A nanobody against a DUF2200 domain-containing protein

The starting design is a 118-residue nanobody that rests its three binding loops (CDR1, CDR2 and CDR3) and part of its framework against helices and loops of a DUF2200 domain-containing protein. Every structure here, and every gain, loss or tie in binding, is computed rather than measured.

Target: MNKATNHNERIRTMTFASVYPHYVAKIEKKGRTKAELHQVITWLTGYDEADILRHIRENSTFETFFAEATLNPNASLITGVICGYRVEEIEDPLTQQVRYLDKLVDELAKGRKMEKILRAS

Starting binder: QVQLVESGGGLVQAGGSLRLSCAASGFDVSERDMAWFRRAPGKEREFVAAISSIYGLLFYTDSVKGRFTISRDHAKNTVSLQMNSLRPEDTAVYYCATDTDDLEDLYWGQGTRVTVSA

In silico complex, binder last:
């Protein structure tokens, strides 16, 4: 309960632009590409390339980033662990949405096949 | 094969300090999220601290914030928990954890016991 509130407060102060280079670095270290990263972002959010670049340029908070997104209806199929928590058990919607993205990026870095990352149902 | 081995537990008086260490093998500690959990007698395991692999950011449960510091050492492939200003309520078995290869669950170490006497 207290840890979830503290975690949520940290997420609210983060911007997409501040995290994006870390996403790129993590997946490129494992031989994945920026194009694959954008494919994952597009799947989750509905954003095209111009949208992604706009949110970087405007230094959008994650709150704004996800508020303007069309979240993939299959996002709820994203389960498992990130940063010590089960993603499907996160109660705060914004925190969960950010962790959905973190989880997909982690899967990309771990070499999971794109068709398994981009949940279809 | 992923293995996590915790050490550094023991008996300490309230107000004292301990440093726990987690030696990891089978993976690079800088490439996965690493966490500490603890289980007090008669209670479920609870989150204590984590280090994010993506951001390098540190997360703490409120009850340990300002007293505990999580860190990692890439050269030794270890994660540590520096515990200062210990309280009897911190008495627990402390576990190091990381995600499984399938990213669906956590690996746990066997734990190291910390006892804080009044």

Numbering runs sequentially along each chain, without an antibody scheme. The binder's CDR1 lies by several target lysines and reaches the target loop spanning Val81 to Tyr85, which framework residues Phe37 and Phe47 also touch. In CDR2, Ile54 and Tyr55 lie against a patch that includes the target's Val19, Tyr23 and Asp102, while CDR3 meets the target's charged stretch from Lys103 to Arg112. Each variant is compared with the working design, meaning the best so far.

Q: What does mutating binder alanine 35 to glutamate do to affinity?

A: It lowers predicted affinity sharply. Ala35, in CDR1, has no consistent contact with the target, and the Glu35 variant cannot be placed reliably. A longer, charged side chain may not fit here, so alanine stays.

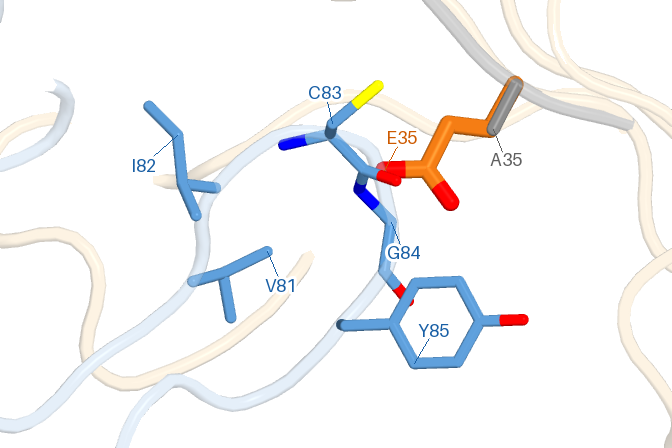
Alanine 35 (gray) to glutamate (orange), overlaid on the earlier pose, with target residues Val81 to Tyr85 in blue. Each close-up shows one of several predicted models, with close polar atoms joined by dashes; the description keeps to bonds found in a majority of the models.

Q: Is binding preserved when binder leucine 106 becomes alanine?

A: No, predicted binding is reduced. Leu106, in CDR3, rests against the target's Val81, and with alanine the binder's placement becomes uncertain. A methyl group is probably too short to maintain this hydrophobic contact, and leucine is kept.

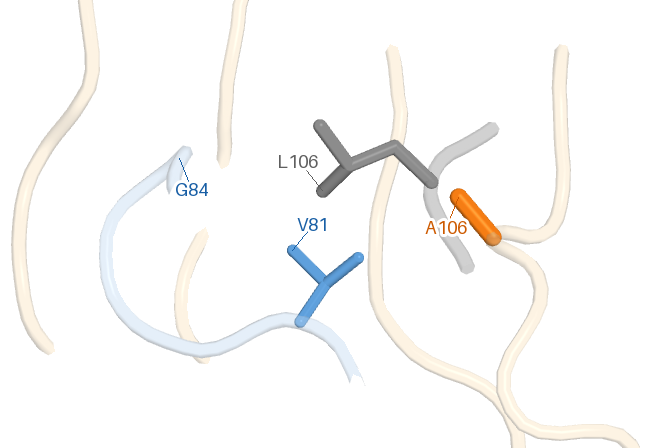
Leucine 106 to alanine, with target Val81 and Gly84.

Q: Should I worry about mutating binder arginine 32 to serine?

A: No, it is predicted to leave binding about the same. Arg32, in CDR1, sits near the target's Lys110, another positive charge, whereas serine has no regular partner. Binder Leu103 also trades contact with target Asp106 for Arg112. Any repulsion relieved seems minor, and the mutation is not adopted.

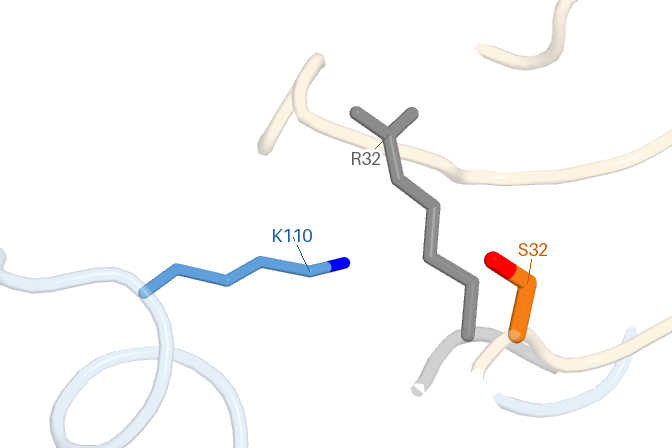
Arginine 32 to serine, with target Lys110.

Q: Is binder alanine 50 to tyrosine tolerated without loss of affinity?

A: Yes, with computed affinity essentially unchanged. Tyrosine keeps this CDR2 position's contact with target Cys83 and adds packing and a hydrogen bond to Arg99. The binder shifts, gaining contacts through Tyr55 and Leu58 but losing Glu31's salt bridge to target Lys30 and Asp33's hydrogen bond to target Cys83. These changes may cancel, and alanine remains.

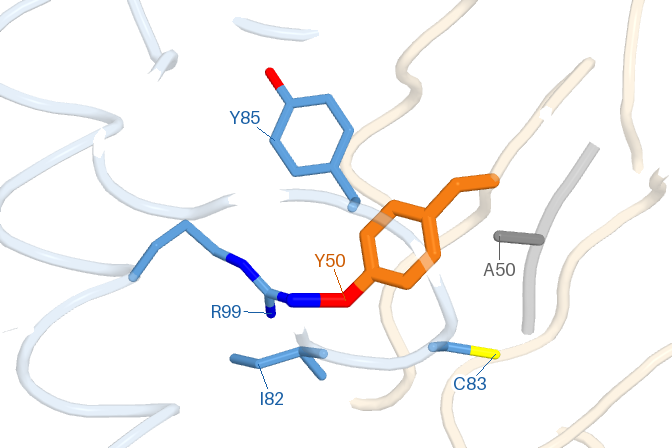
Alanine 50 to tyrosine, with target Ile82, Cys83, Tyr85 and Arg99.

Q: How does binder aspartate 33 to glycine affect affinity?

A: It lowers modelled affinity. Asp33, in CDR1, lies against the target's Cys83 and hydrogen bonds to its backbone. Glycine has no side chain to do this, and the variant finds no dependable pose. Aspartate, a likely anchor, is retained.

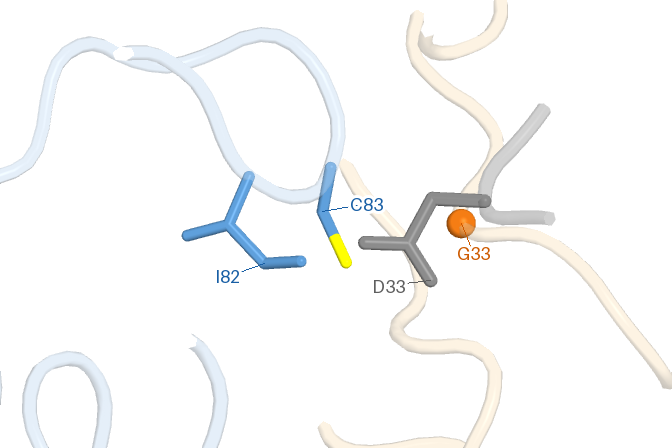
Aspartate 33 to glycine, with target Ile82 and Cys83.

Q: Does binding hold up when binder serine 30 becomes asparagine?

A: Yes, it is predicted to be essentially preserved. Neither residue engages the target consistently from this CDR1 position, so the polar swap probably has little to alter. Serine stays.

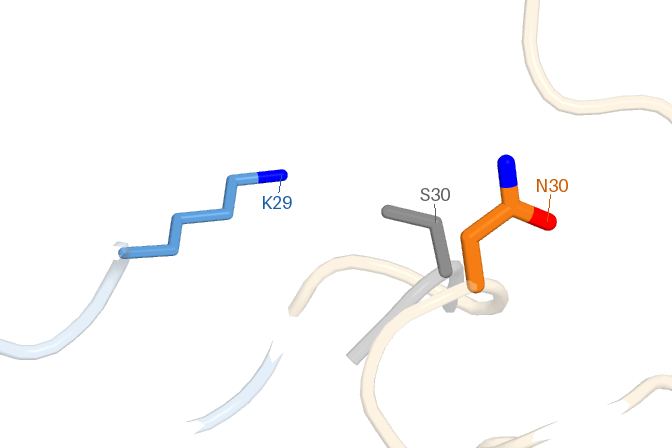
Serine 30 to asparagine, with target Lys29.

Q: Is binder glutamate 31 to aspartate cause for concern?

A: No, it is expected to enhance binding. Both acids form salt bridges from CDR1 to the target's Lys29 and Lys30, so the contacts do not explain the gain. Perhaps the shorter side chain gives up less freedom on pairing. Asp31 enters the working design.

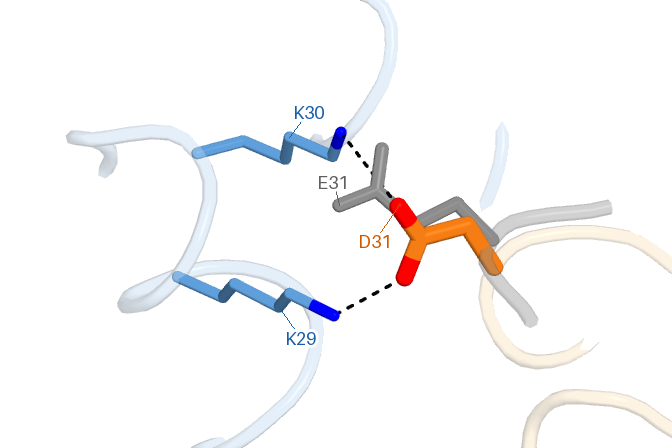
Glutamate 31 to aspartate, with target Lys29 and Lys30.

Q: Does the binder tolerate glutamate 104 to tyrosine?

A: Yes, with about the same predicted affinity. Glu104, in CDR3, forms a salt bridge with target Arg112 but lies near the negative Glu107. Tyrosine hydrogen bonds to Arg112, leans on target Thr79 and Gly80, and keeps the backbone bond to Arg86. The trade appears even, so glutamate remains.

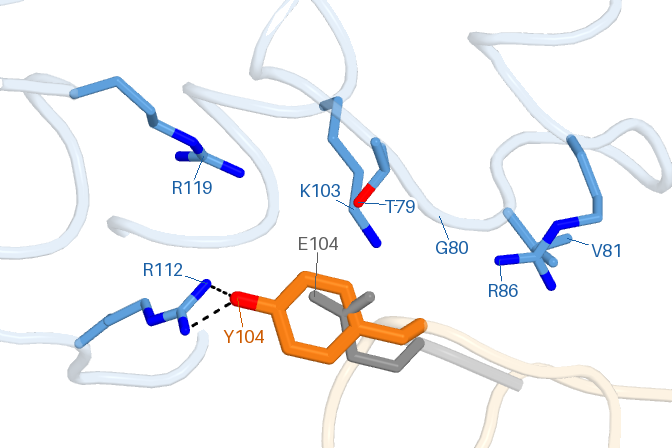
Glutamate 104 to tyrosine, with target residues including Thr79, Gly80, Arg86 and Arg112.

Q: What happens to affinity when binder aspartate 99 becomes glutamate?

A: Predicted affinity rises. Both acids sit in CDR3 near the target's like-charged Asp106, but glutamate also forms salt bridges with target Lys103 and Lys110. Its extra methylene probably supplies the necessary reach. Glu99 is carried forward.

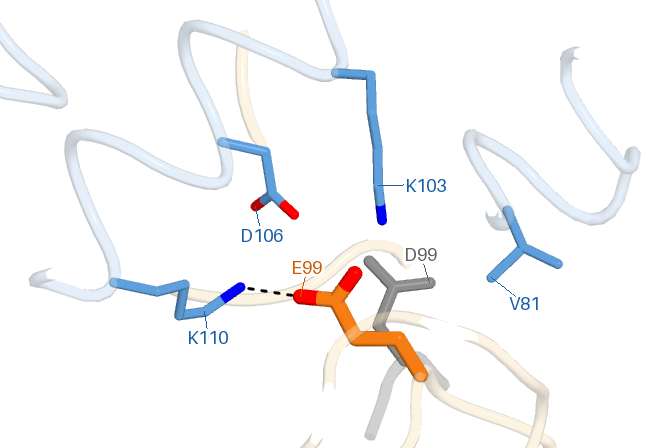
Aspartate 99 to glutamate, with target Val81, Lys103, Asp106 and Lys110.

Q: Is binding preserved in the binder's leucine 103 to glycine variant?

A: It is predicted to be preserved and improved. Glycine gives up leucine's packing against target Glu107 and Lys110 but keeps the backbone hydrogen bond to target Lys103. It also regains a backbone-to-backbone bond with target Val81, seen in the starting design. Its flexibility may help CDR3 settle, and Gly103 joins the working design.

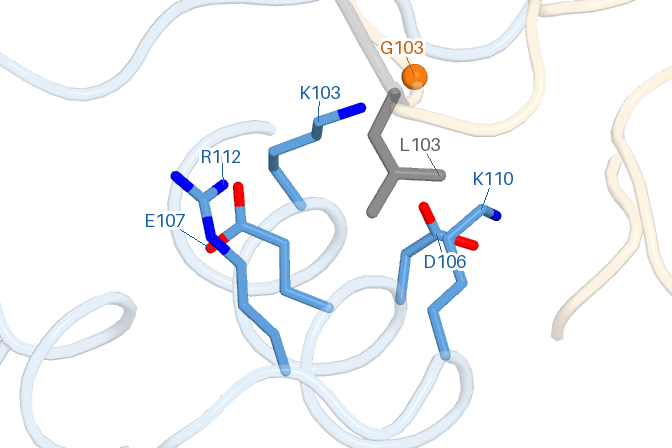
Leucine 103 to glycine, with target Lys103, Asp106, Glu107, Lys110 and Arg112.

Q: Should I worry about mutating binder leucine 58 to proline?

A: No, computed binding improves. Either residue hydrogen bonds to target Arg10 through its backbone. Nearby, binder Tyr55 gains contact with target Tyr23, while binder Leu57 loses contact with Arg10. Proline may stiffen CDR2 in a useful shape, though the contacts leave the cause open. Pro58 is adopted.

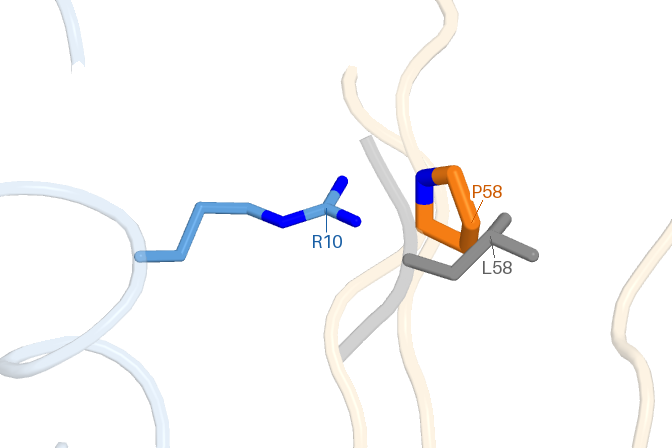
Leucine 58 to proline, with target Arg10.

Q: Is binder glutamate 99 to tyrosine tolerated without loss of affinity?

A: No, the predicted loss is large. In the working design Glu99 pairs with target Lys110, and with tyrosine no trustworthy pose emerges. The ring removes that charge pairing and may also crowd the site. Glutamate stays.

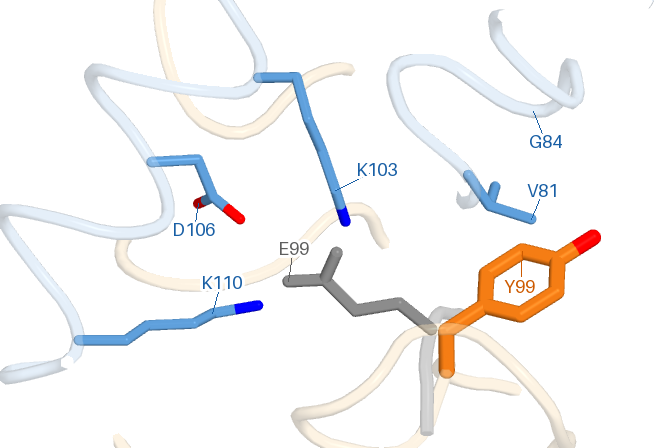
Glutamate 99 to tyrosine, with target Val81, Gly84, Lys103, Asp106 and Lys110.

Q: What does binder serine 30 to aspartate do to affinity?

A: It leaves modelled affinity about unchanged. Serine only grazes target Lys26 and Lys29, aspartate grazes just Lys26, and binder Tyr55 loses contact with target Tyr23. The acid seems poorly placed to use these lysines and is not kept.

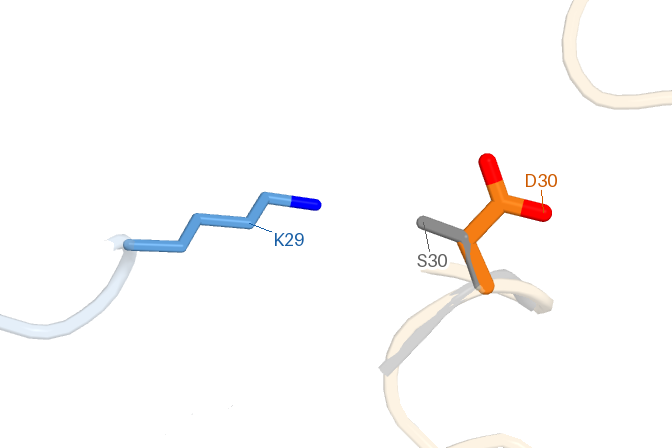
Serine 30 to aspartate, with target Lys29.

Q: Is binding maintained when binder aspartate 105 becomes glutamine?

A: Yes, predicted binding is essentially preserved. Asp105, in CDR3, forms a salt bridge with target Arg86, whereas glutamine merely brushes Arg86 and Val81. This bridge apparently adds little, perhaps because water competes for both charges. The working design is unchanged.

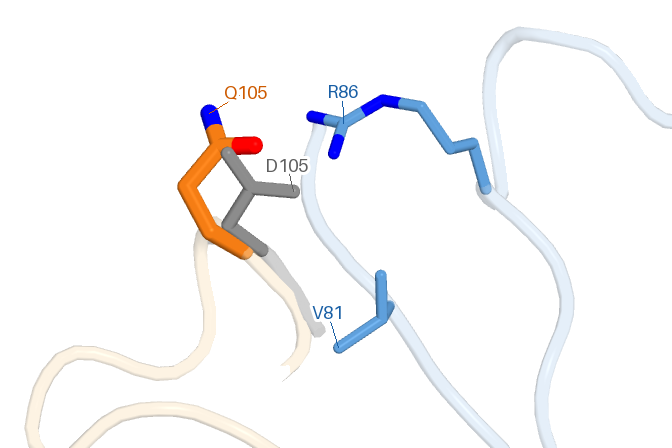
Aspartate 105 to glutamine, with target Val81 and Arg86.

Q: Is binder aspartate 33 to lysine cause for concern?

A: Yes, binding is predicted to worsen greatly. Aspartate hydrogen bonds to the backbone of target Cys83, while the lysine variant cannot be positioned with confidence. Like glycine, lysine lacks a side-chain acceptor, and its length and positive charge may add a further penalty. Asp33 remains.

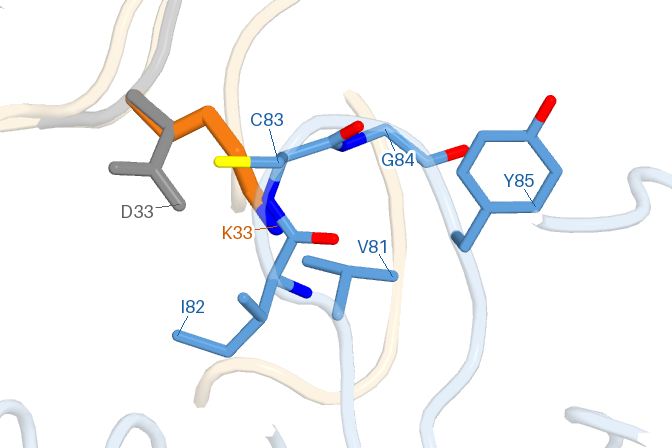
Aspartate 33 to lysine, overlaid on the earlier pose, with target residues Val81 to Tyr85.

Q: Does the updated working design tolerate glutamate 104 to tyrosine?

A: Yes, computed affinity is again about unchanged. Glutamate now hydrogen bonds to target Thr79 besides pairing with Arg112. Tyrosine instead lies against target Thr79, Lys103 and Arg112 and hydrogen bonds to Glu107 and Arg112. The backbone bond to target Arg86 persists. The two sets of contacts seem comparable, and glutamate is kept.

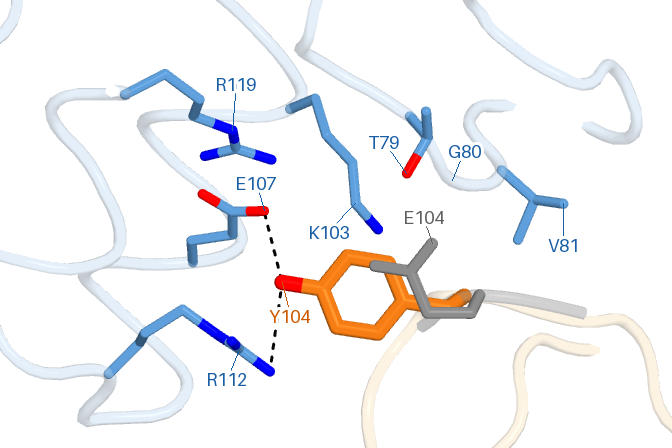
Glutamate 104 to tyrosine, with target residues including Thr79, Lys103, Glu107 and Arg112.

Q: How does binder phenylalanine 59 to serine affect affinity?

A: It lowers predicted affinity. Phe59, in CDR2, nestles against target His7, Arg10 and Cys83, while serine hardly reaches the first two. Elsewhere, binder Asp102 gains a backbone bond to target Arg112, and binder Tyr55 loses contact with target Tyr23. Losing the ring's broad surface is the likely cost, so phenylalanine stays.

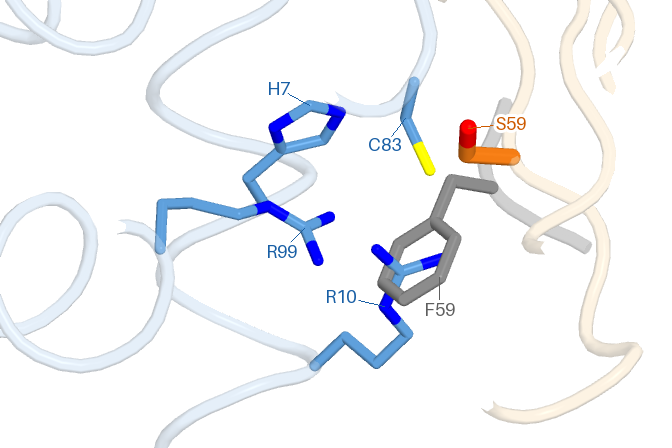
Phenylalanine 59 to serine, with target His7, Arg10, Cys83 and Arg99.

The best design overall combines glutamate 31 to aspartate, leucine 58 to proline, aspartate 99 to glutamate and leucine 103 to glycine. It is predicted to bind far better than the starting design, with a confidently modelled interface.

Final binder: QVQLVESGGGLVQAGGSLRLSCAASGFDVSDRDMAWFRRAPGKEREFVAAISSIYGLPFYTDSVKGRFTISRDHAKNTVSLQMNSLRPEDTAVYYCATETDDGEDLYWGQGTRVTVSA

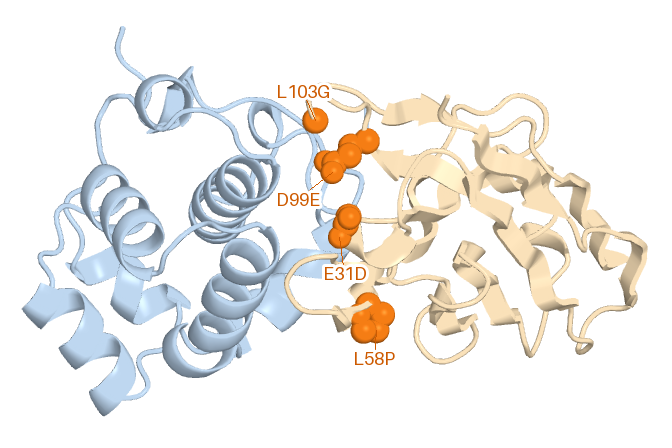
The final complex, with the target in pale blue, the binder in pale orange and the side chains that differ from the start as orange spheres.

The predictions favor acids of suitable length opposite the target's lysines: binder Asp31 for Lys29 and Lys30, and binder Glu99 for Lys110. At the target loop bearing Val81 and Cys83, they favor the binder's hydrogen-bonding Asp33 and its large hydrophobic Phe59 and Leu106. They also prefer binder Pro58 and Gly103, both of which contact the target through their backbones. Binder Ile54 and Tyr55 pack extensively in the models, although no variant tests them.

The predictions argue against glutamate at binder position 35, glycine or lysine at 33, tyrosine at 99, and shrinking 59 or 106. The mutations tried at binder positions 30, 32, 50, 104 and 105 make little computed difference, even when they add contacts.